Substitutions in a nanobody against a PocR domain-containing protein

The target is a bacterial PocR domain-containing protein: MELTDILSKEEWKQLAEEIYEKFGINGGVNDKQGLIVAFSSKWANEFCPKIKGGEQSRTICATAHQYLLKEAQEKKEAAIGECDVGFSKFVVPIFYKGEFLGTAGGCGFLEEDGEVDTFYMAKVLNLNEKEIEGKLAQIKKLSPSELKEAIEYVKKRIEQILQAYKS

The starting nanobody, numbered sequentially along its chain like the target, is: QVQLVESGGGLVQVGGSLRLSCVVSGSFSPDNPIGWYRQAPGKRREMVADIMPFGFLLYAGSVKGRFTISRDNAKKTSYLQMNNVKPEDTGVYYCRLHISRSYWGQGTQVTVSS

The predicted pose of the binder on its target:
């Protein structure tokens, strides 16, 4: 069973957009292989589109997702972590009748004690560190309570979507 | 489940050499970043050297040309070869492995004496 049996890609994109609109973070829905089903139209910061748009650097995003997807699937719980450049990410697993179908979540923000790896980002994006340092204040930070709220929002929306499909 | 154990710290003379080792227990990939950070008294922890994906080796400017980071994937070990050490290299050296989050070792003290 696939996520697109439950909602269209356009309908899943509404959830991704809600995540961005409510929390200011990149919103995403991915299938059980980790492939993008939907992603928010706007970005939490100016660095993520450059990382995700690069042929080699997009692997940073994919690798982070694969580790969190495995954790969320195994624990049947939301998983929180960081990509290699230091942006935080969370995923909420989607299970229907015991079958893992994929995840919904957000990324591109920092937790209170999080920081970007300016050395690595500079190398990956071919920028100098001064360019990055001057823009660090623009990166969205979520408090522990805001992060918890975002995770709970996504969990509730998934529950509503699956309940409507059953009915 | 991932644990890191540093060794090789101690007292070293200015201009001398020391090799730090970090043994990783648990599963990890050659593509997972592994590196060394240090913290001197009254200073923030700073990156010293990192092995990153895509063949990048990163060095802090203060150690470039003097320190060499390497890894032996079969032994699950990262090494920091410290050559021509200076007094400013004194501090606690931490191994870091990143797998969706950072894992840190306990730290090993390096003291550079004249």
């Amino acid at each position: 069973m696939e996520l697109t049996d439950i909602l269209s890609k356009e309908e899943w994109k509404q959830l991704a957009e809600e995540i961005y609109e409510k929390f200011g973070i990149n919103g995403g829905v991915n299938d059980k292989q980790g492939l993008i089903v939907a992603f928010s139209s706007k970005w939490a910061n100016e660095f993520c589109p450059k990382i995700k748009g690069g042929e080699q650097s997009r692997t940073i995003c994919a690798t982070a997702h694969q580790y969190l997807l495995k954790e969320a699937q195994e624990k049947k719980e939301a998983a929180i972590g960081e990509c290699d450049v230091g942006f935080s990410k969370f995923v909420v697993p989607i299970f229907y009748k015991g079958e893992f179908l994929g995840t919904a979540g957000g990324c591109g923000f920092l937790e209170e004690d999080g920081e970007v790896d300016t050395f690595y980002m500079a190398k990956v994006l071919n920028l100098n560190e001064k360019e990055i340092e001057g823009k660090l204040a623009q990166i969205k930070k979520l408090s522990p309570s805001e992060l918890k709220e975002a995770i709970e929002y996504v969990k509730k929306r998934i529950e509503q979507i699956l309940q409507a499909y059953k009915s | 489940q991932v644990q890191l154990v540093e060794s090789g710290g101690g007292l070293v003379q200015v201009g001398g050499s020391l090799r730090l080792s970090c043994v990783v227990s648990g599963s990890f990939s050659p593509d997972n970043p592994i590196g060394w950070y240090r913290q001197a008294p009254g200073k923030r922890r700073e990156m010293v050297a990192d092995i990153m994906p895509f063949g990048f080796l990163l060095y802090a400017g203060s150690v470039k040309g003097r320190f060499t980071i390497s890894r032996d994937n079969a032994k699950k070990t990262s090494y920091l070869q410290m050559n021509n050490v200076k007094p400013e290299d004194t501090g606690v050296y931490y191994c870091r492995l990143h797998i969706s989050r950072s894992y840190w070792g306990q730290g090993t003290q390096v003291t550079v004496s004249s």

Every structure and binding effect described here is a computational prediction, and none has been measured.

Quick sanity check on the binder substitutions F28T/F54G/H98F: gain, loss, or wash? A large predicted loss against the starting design, our reference. There, binder F54 in CDR2 packs against target Q56, T59 and I60, while H98 in CDR3 rests on target E82 and hydrogen bonds to D84. F28, in CDR1, has no steady contact. Glycine removes one ring, and phenylalanine cannot hydrogen bond as histidine does. Either could matter, but the variant has no reliable pose to inspect.

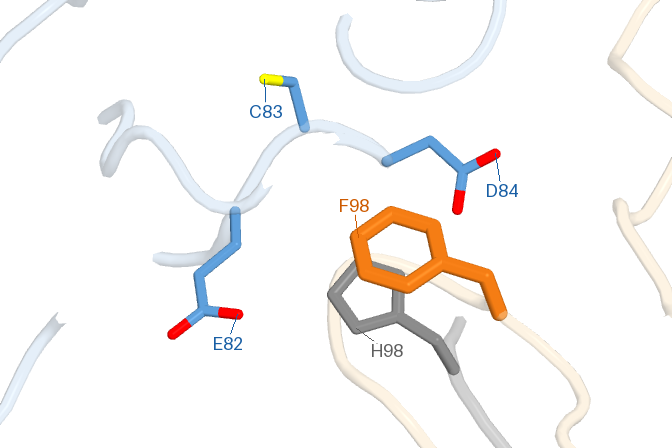
H98F near target E82, C83 and D84, with the old side chain gray, the new one orange and target residues blue. Each close-up shows one of several predicted models, with close polar atoms joined by dashes; the description keeps to bonds found in a majority of the models.

In the computational model, does P53V/F54Y tighten or loosen the complex? It loosens it greatly, leaving the placement uncertain. Binder P53 normally lies against target Y120. Valine gives up proline's backbone constraint, and tyrosine adds a hydroxyl that needs room and a partner. Keeping an aromatic ring at 54 is not enough in this pair.

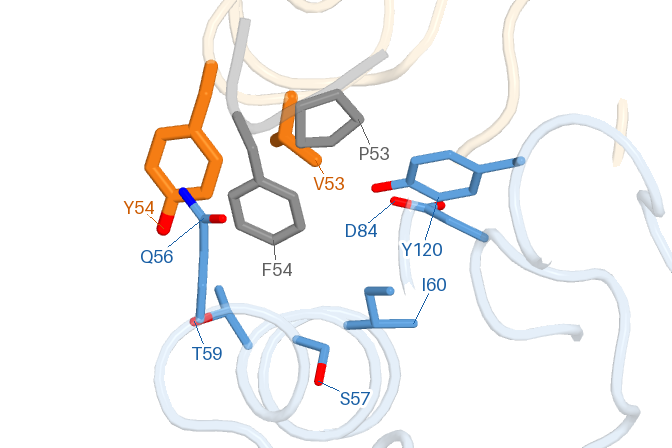
F54Y and P53V, laid onto the reference pose, near target Q56, T59, I60 and Y120.

Does S29F/L58W/S100T make the association less stable? Yes, it is predicted to be far less stable, with no dependable pose. In the reference, binder S29 grazes target Y67, L58 sits against target F119, Y120 and K123, and S100 touches target L68 while pairing backbone to backbone with E82. Every replacement is bulkier, so crowding is a plausible cause.

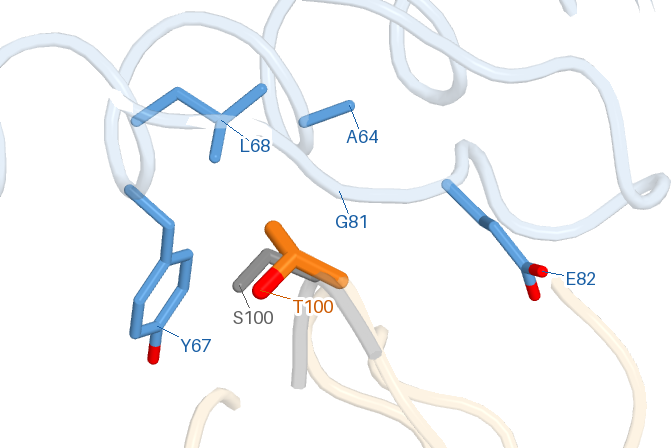
S100T near target Y67, L68, G81 and E82.

Any binding penalty from N32H/F54I/F56Y? Yes, a heavy predicted penalty. Binder N32 had hydrogen bonded to target Y67, and F56 had leaned on target K123. Isoleucine keeps position 54 hydrophobic but swaps a flat ring for a branched chain, which may fit the target's helical surface poorly. With no trustworthy pose, the blame cannot be divided.

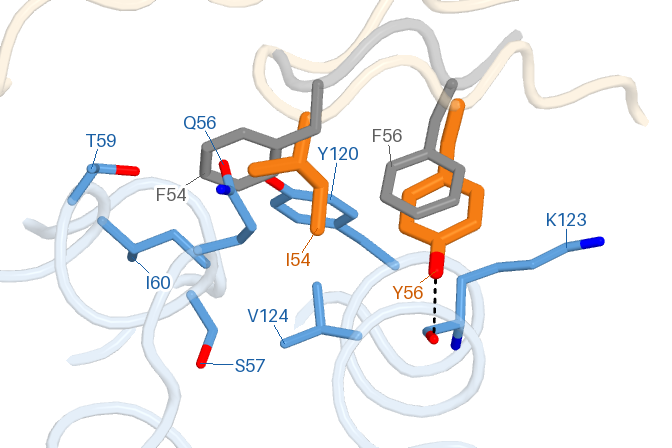
F54I and F56Y near target Q56, I60, Y120 and K123.

How does N32V/H98R/S100Q change affinity? It probably lowers it sharply, and the model cannot settle the binder in place. Arginine at 98 might seem suited to the target's acidic E82 and D84, but it is longer and more flexible than histidine. Valine also cannot offer target Y67 a side-chain hydrogen bond, and glutamine enlarges the residue beside target L68. Complementary charge does not rescue this combination.

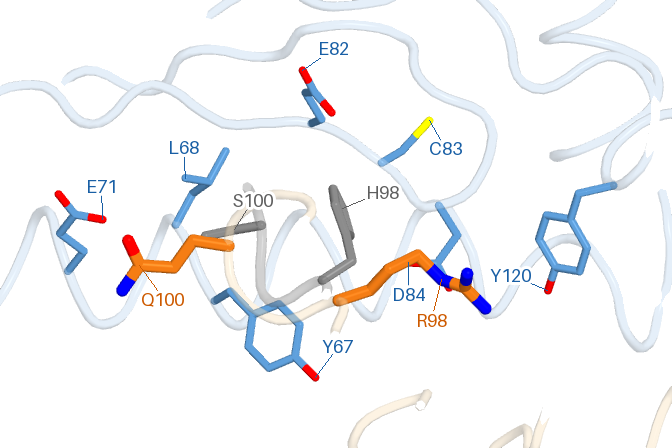
S100Q and H98R near target L68, E71, E82 and D84.

Is F54T/L58E an upgrade? No, a steep predicted downgrade, without a credible pose. Both CDR2 positions lose hydrophobic side chains that packed on the target. Glutamate at 58 could in principle pair with target K123, but it would also bring negative charge toward target D117 and the rings of F119 and Y120.

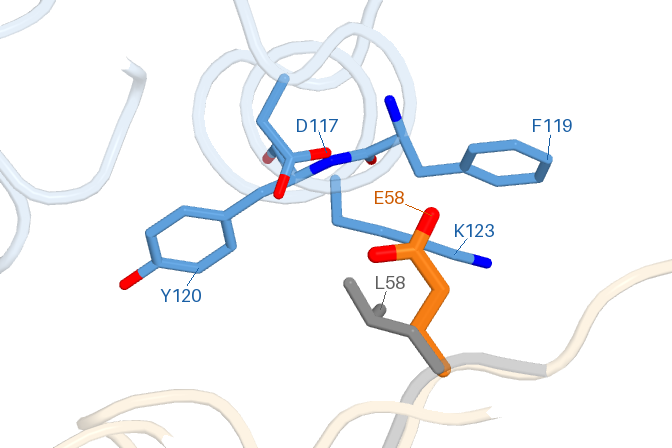
L58E, laid onto the reference pose, near target D117, F119, Y120 and K123.

Quick check on F54G/H98F/I99L: gain, loss, or wash? A large loss in the model, with the pose unresolved. Binder I99 packs against target Y67 in the reference, and leucine is a modest change of shape. F54G/H98F appeared in the first step with a similar result, so suspicion falls on that shared pair.

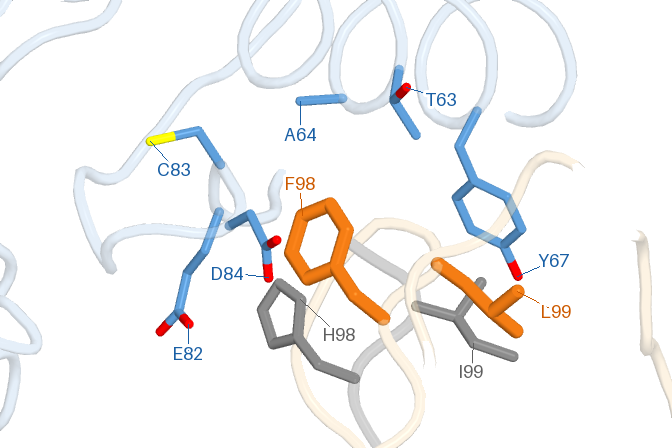
H98F and I99L near target Y67, E82, C83 and D84.

Does F54N/S100I tighten or loosen the modelled complex? It loosens it severely, and no clear binding arrangement emerges. Asparagine puts a small polar group where a ring met target I60. Isoleucine might suit target L68, yet its branching could disturb the binder's backbone hydrogen bond to target E82.

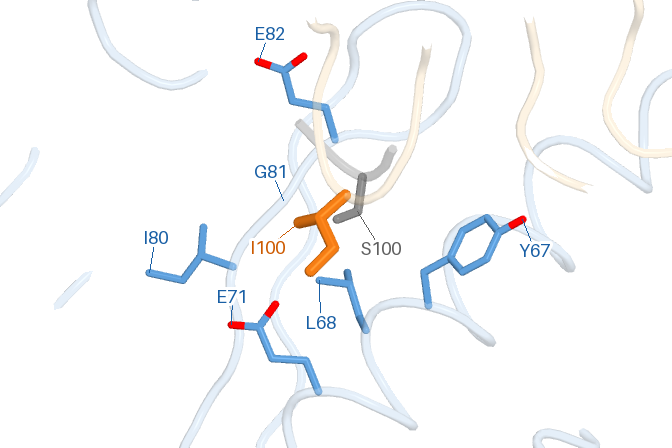
S100I near target Y67, L68, E71 and E82.

Does M52L/F54G/F56Y destabilize the association? Yes, greatly, according to the prediction, which again leaves the pose in doubt. Binder M52 packs on target Y120, and F56 on target K123. Their replacements are conservative, whereas glycine strips position 54 of its side chain. That is the likeliest cause, though it is not isolated here.

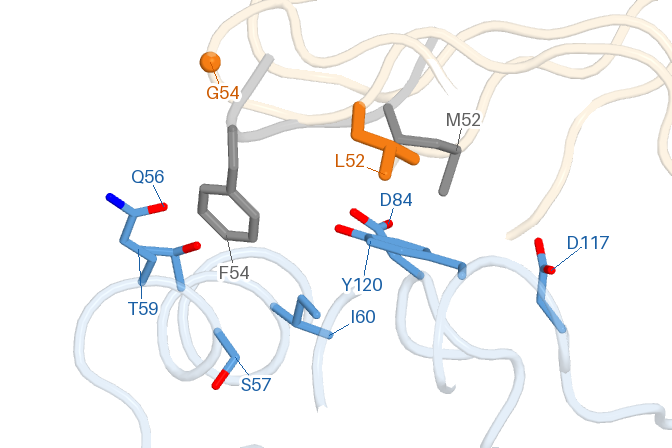
F54G and M52L near target Q56, I60, D117 and Y120.

Any penalty from P53W/Y59W/H98L? Yes, a large computed one, with no convincing placement. Binder Y59 has no steady target contact to lose. But tryptophan at 53 must fit where compact proline met target Y120, and leucine at 98 cannot hydrogen bond to target D84. Notice that F54 is intact, so keeping it does not guarantee a good interface.

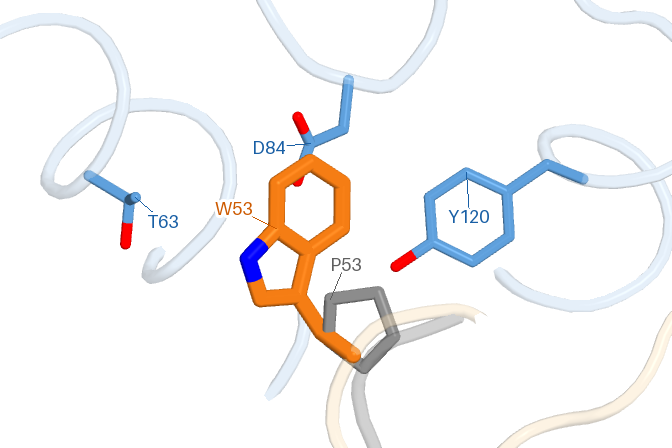
P53W, laid onto the reference pose, near target T63, D84 and Y120.

What does F54K/S100Q do to affinity? It probably lowers it. Binder K54 only brushes target T59, while Q100 keeps the backbone bond to target E82 and packs on Y67 instead of L68. The binder shifts, so that its Y37 hydrogen bonds to target D117 and its R44 forms salt bridges with target E129 and E133. Binder D50 also moves away from the like charge of D117. However, binder N32 loses target Y67 and M52 loses target Y120. The new polar contacts apparently fail to repay what is lost.

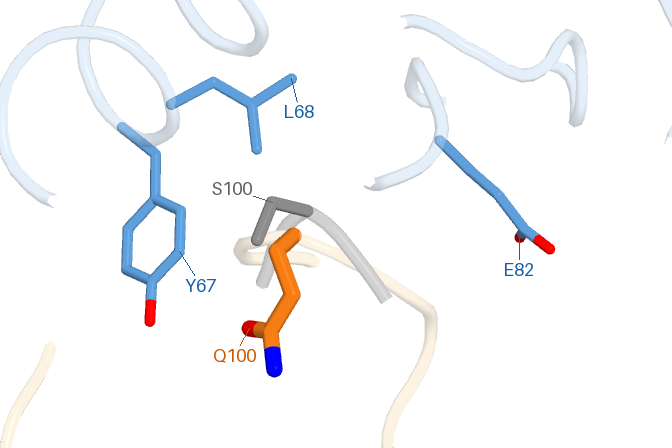
S100Q near target Y67, L68 and E82.

Is D50T/L58H/Y59S an upgrade? Yes, a predicted upgrade, and it becomes the reference. Binder D50 had sat close to target D117, negative beside negative, whereas neutral T50 makes no steady contact. H58 packs only on target F119, and binder F56 now reaches target Y120. Framework residue M47 loses target F119, and position 59 still has no steady contact. Relief of charge repulsion is an attractive explanation, but these substitutions come together and share the credit.

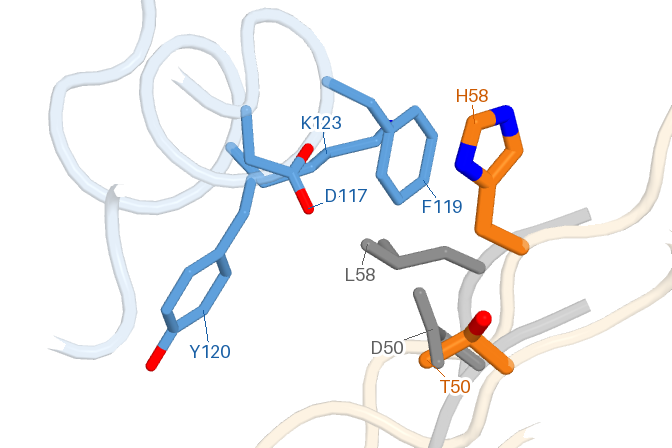
L58H and D50T near target D117, F119, Y120 and K123.

Quick sanity check on S29G/P53A: gain, loss, or wash? A predicted loss against the new reference. Binder G29 gives up a faint touch on target Y67, and A53 scarcely reaches target Y120, where proline packed. Binder M52 gains target F119 and F54 gains target I60, yet these do not compensate. Both substitutions free the backbone, so floppier loops may add to the cost.

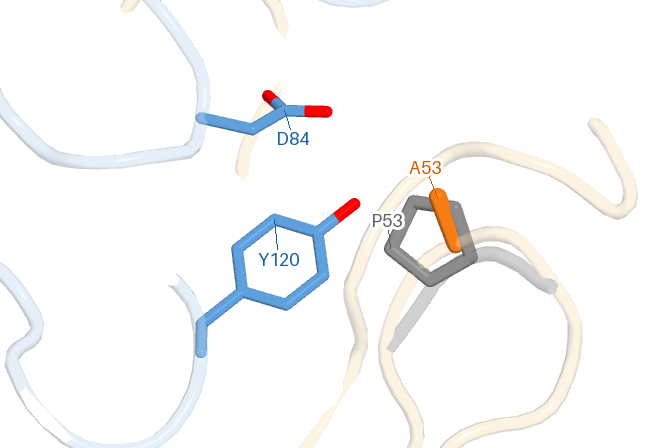
P53A near target D84 and Y120.

In the model, does D31E/F54L/H98S tighten or loosen the complex? It loosens it drastically, beyond a reliable pose. In the current reference, binder D31 barely meets target D84, and F54 lies against target Q56, Y120 and V124. Binder H98 packs on target E82 and D84 and hydrogen bonds to the backbone of E82 and C83. Serine is polar but probably too short for that job, and leucine lacks the ring's broad face.

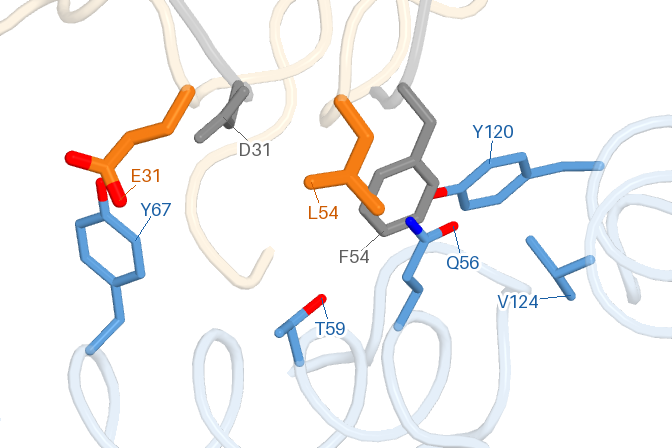
F54L and D31E near target Q56, Y67, Y120 and V124.

Does F56Y/H58L make the association less stable? Yes, predicted stability falls. The pose shifts, with binder Y56 meeting target Q56 instead of Y120 and K123, and L58 leaving target F119 for Y120, K123 and V124. Binder N32 packs on target Y67, E46 packs on target F119, and Y37 hydrogen bonds to target D117. Meanwhile binder M52 and P53 lose target Y120, and F54 loses target Q56. The disrupted CDR2 packing seems to outweigh the additions.

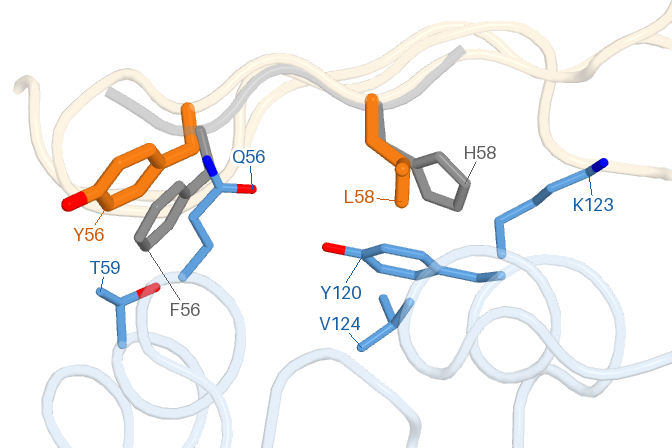
F56Y and H58L near target Q56, Y120, K123 and V124, with the old binder laid onto the new pose.

Any binding penalty from N32P/M52L? None; the prediction is a bonus, and this becomes the reference. Binder P32 gives up the hydrogen bond to target Y67, so that bond is dispensable here. L52 packs against both target F119 and Y120, where methionine met only Y120, and binder F54 adds target I60. Similar gains accompanied S29G/P53A, so they cannot be the whole explanation. Leucine may fit the aromatic patch better and proline may stiffen CDR1, but neither is tested alone.

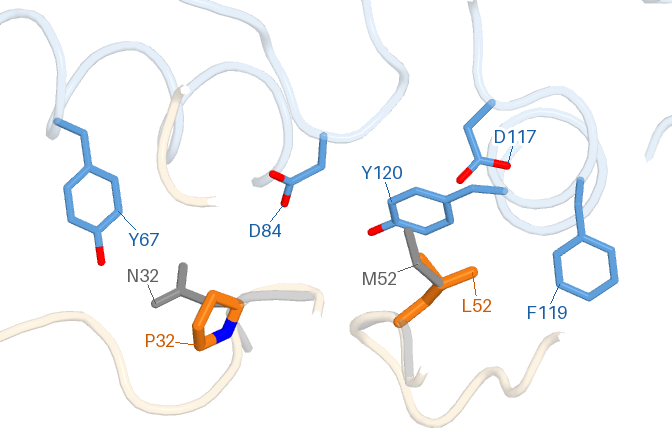
M52L and N32P near target Y67, D84, F119 and Y120.

How does F54M/L57F change affinity? It probably lowers it a great deal. Binder M54 keeps target Q56 and I60 but loses Y120 and V124, while position 57 only skims target F119 before and after. The contacts point toward position 54, where a flexible chain seems unable to span the helical surfaces as the ring does.

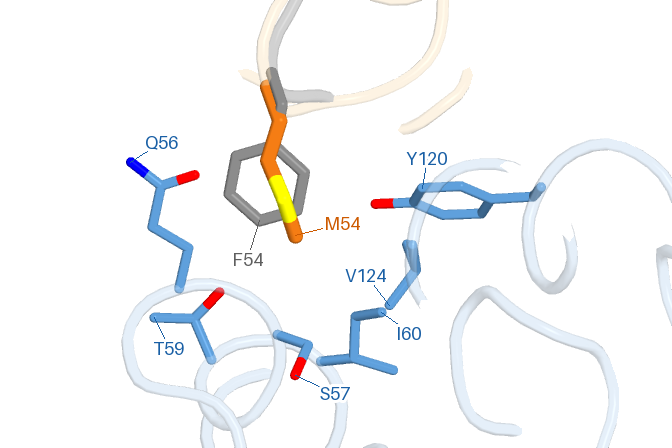
F54M near target Q56, I60, Y120 and V124.

Is F54L/I99V an upgrade? No, a predicted downgrade. Binder V99 still packs on target Y67, but L54 retains only a glancing contact with target Q56, losing I60, Y120 and V124. This again suggests that position 54 needs shape as well as hydrophobicity.

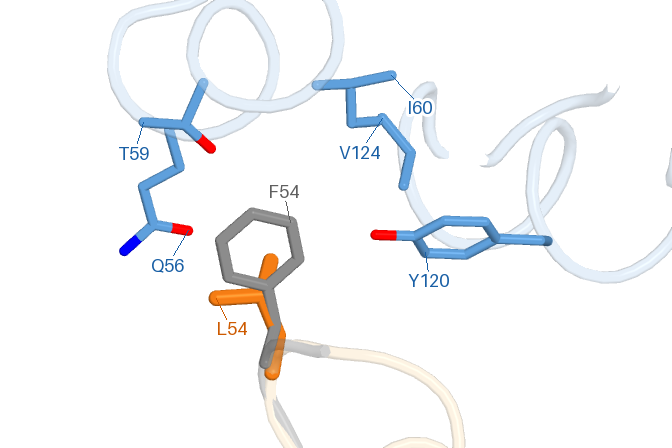
F54L near target Q56, I60, Y120 and V124.

The best design overall carries N32P/D50T/M52L/L58H/Y59S. It is predicted to bind far better than the start, with a confidently modelled interface: QVQLVESGGGLVQVGGSLRLSCVVSGSFSPDPPIGWYRQAPGKRREMVATILPFGFLHSAGSVKGRFTISRDNAKKTSYLQMNNVKPEDTGVYYCRLHISRSYWGQGTQVTVSS

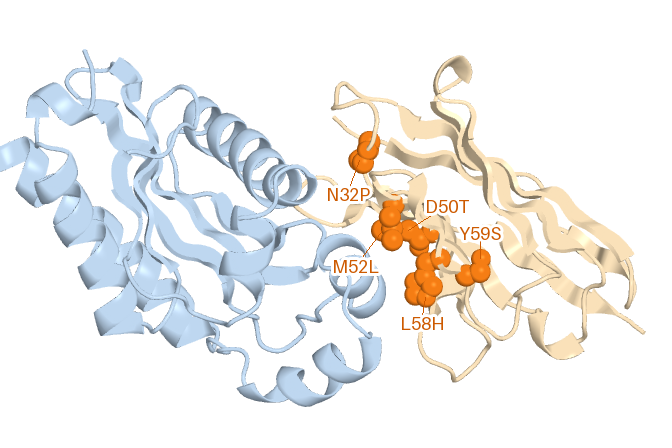
The final complex, with the target pale blue, the binder pale orange and side chains that differ from the start as orange spheres.

So what does this target want from a binder? The predictions favor a CDR2 fitted closely to its helical surface. Binder F54 spans target Q56, I60, Y120 and V124, and every variant replacing it fares worse, although always alongside other substitutions. Around it, hydrophobic L52, compact P53 and aromatic F56 gather on target Y120, with L52 and H58 against target F119 and F56 against target K123. A neutral residue is favored at binder position 50, near target D117.

In CDR3, the predictions favor keeping H98, which both packs on and hydrogen bonds to the target's E82 to D84 stretch. Hydrophobic I99 covers target Y67, and small S100 touches target L68 while pairing with the backbone of E82. Positively charged R101, never varied, forms a salt bridge with target E71 and a hydrogen bond to the backbone of I80. From CDR1, F28 rests on target Y67 and P33 on target D84.

The predictions argue against combinations that replace binder F54, H98 or P53, add bulk at 100, or trade the CDR2 packing for new polar contacts in a shifted pose.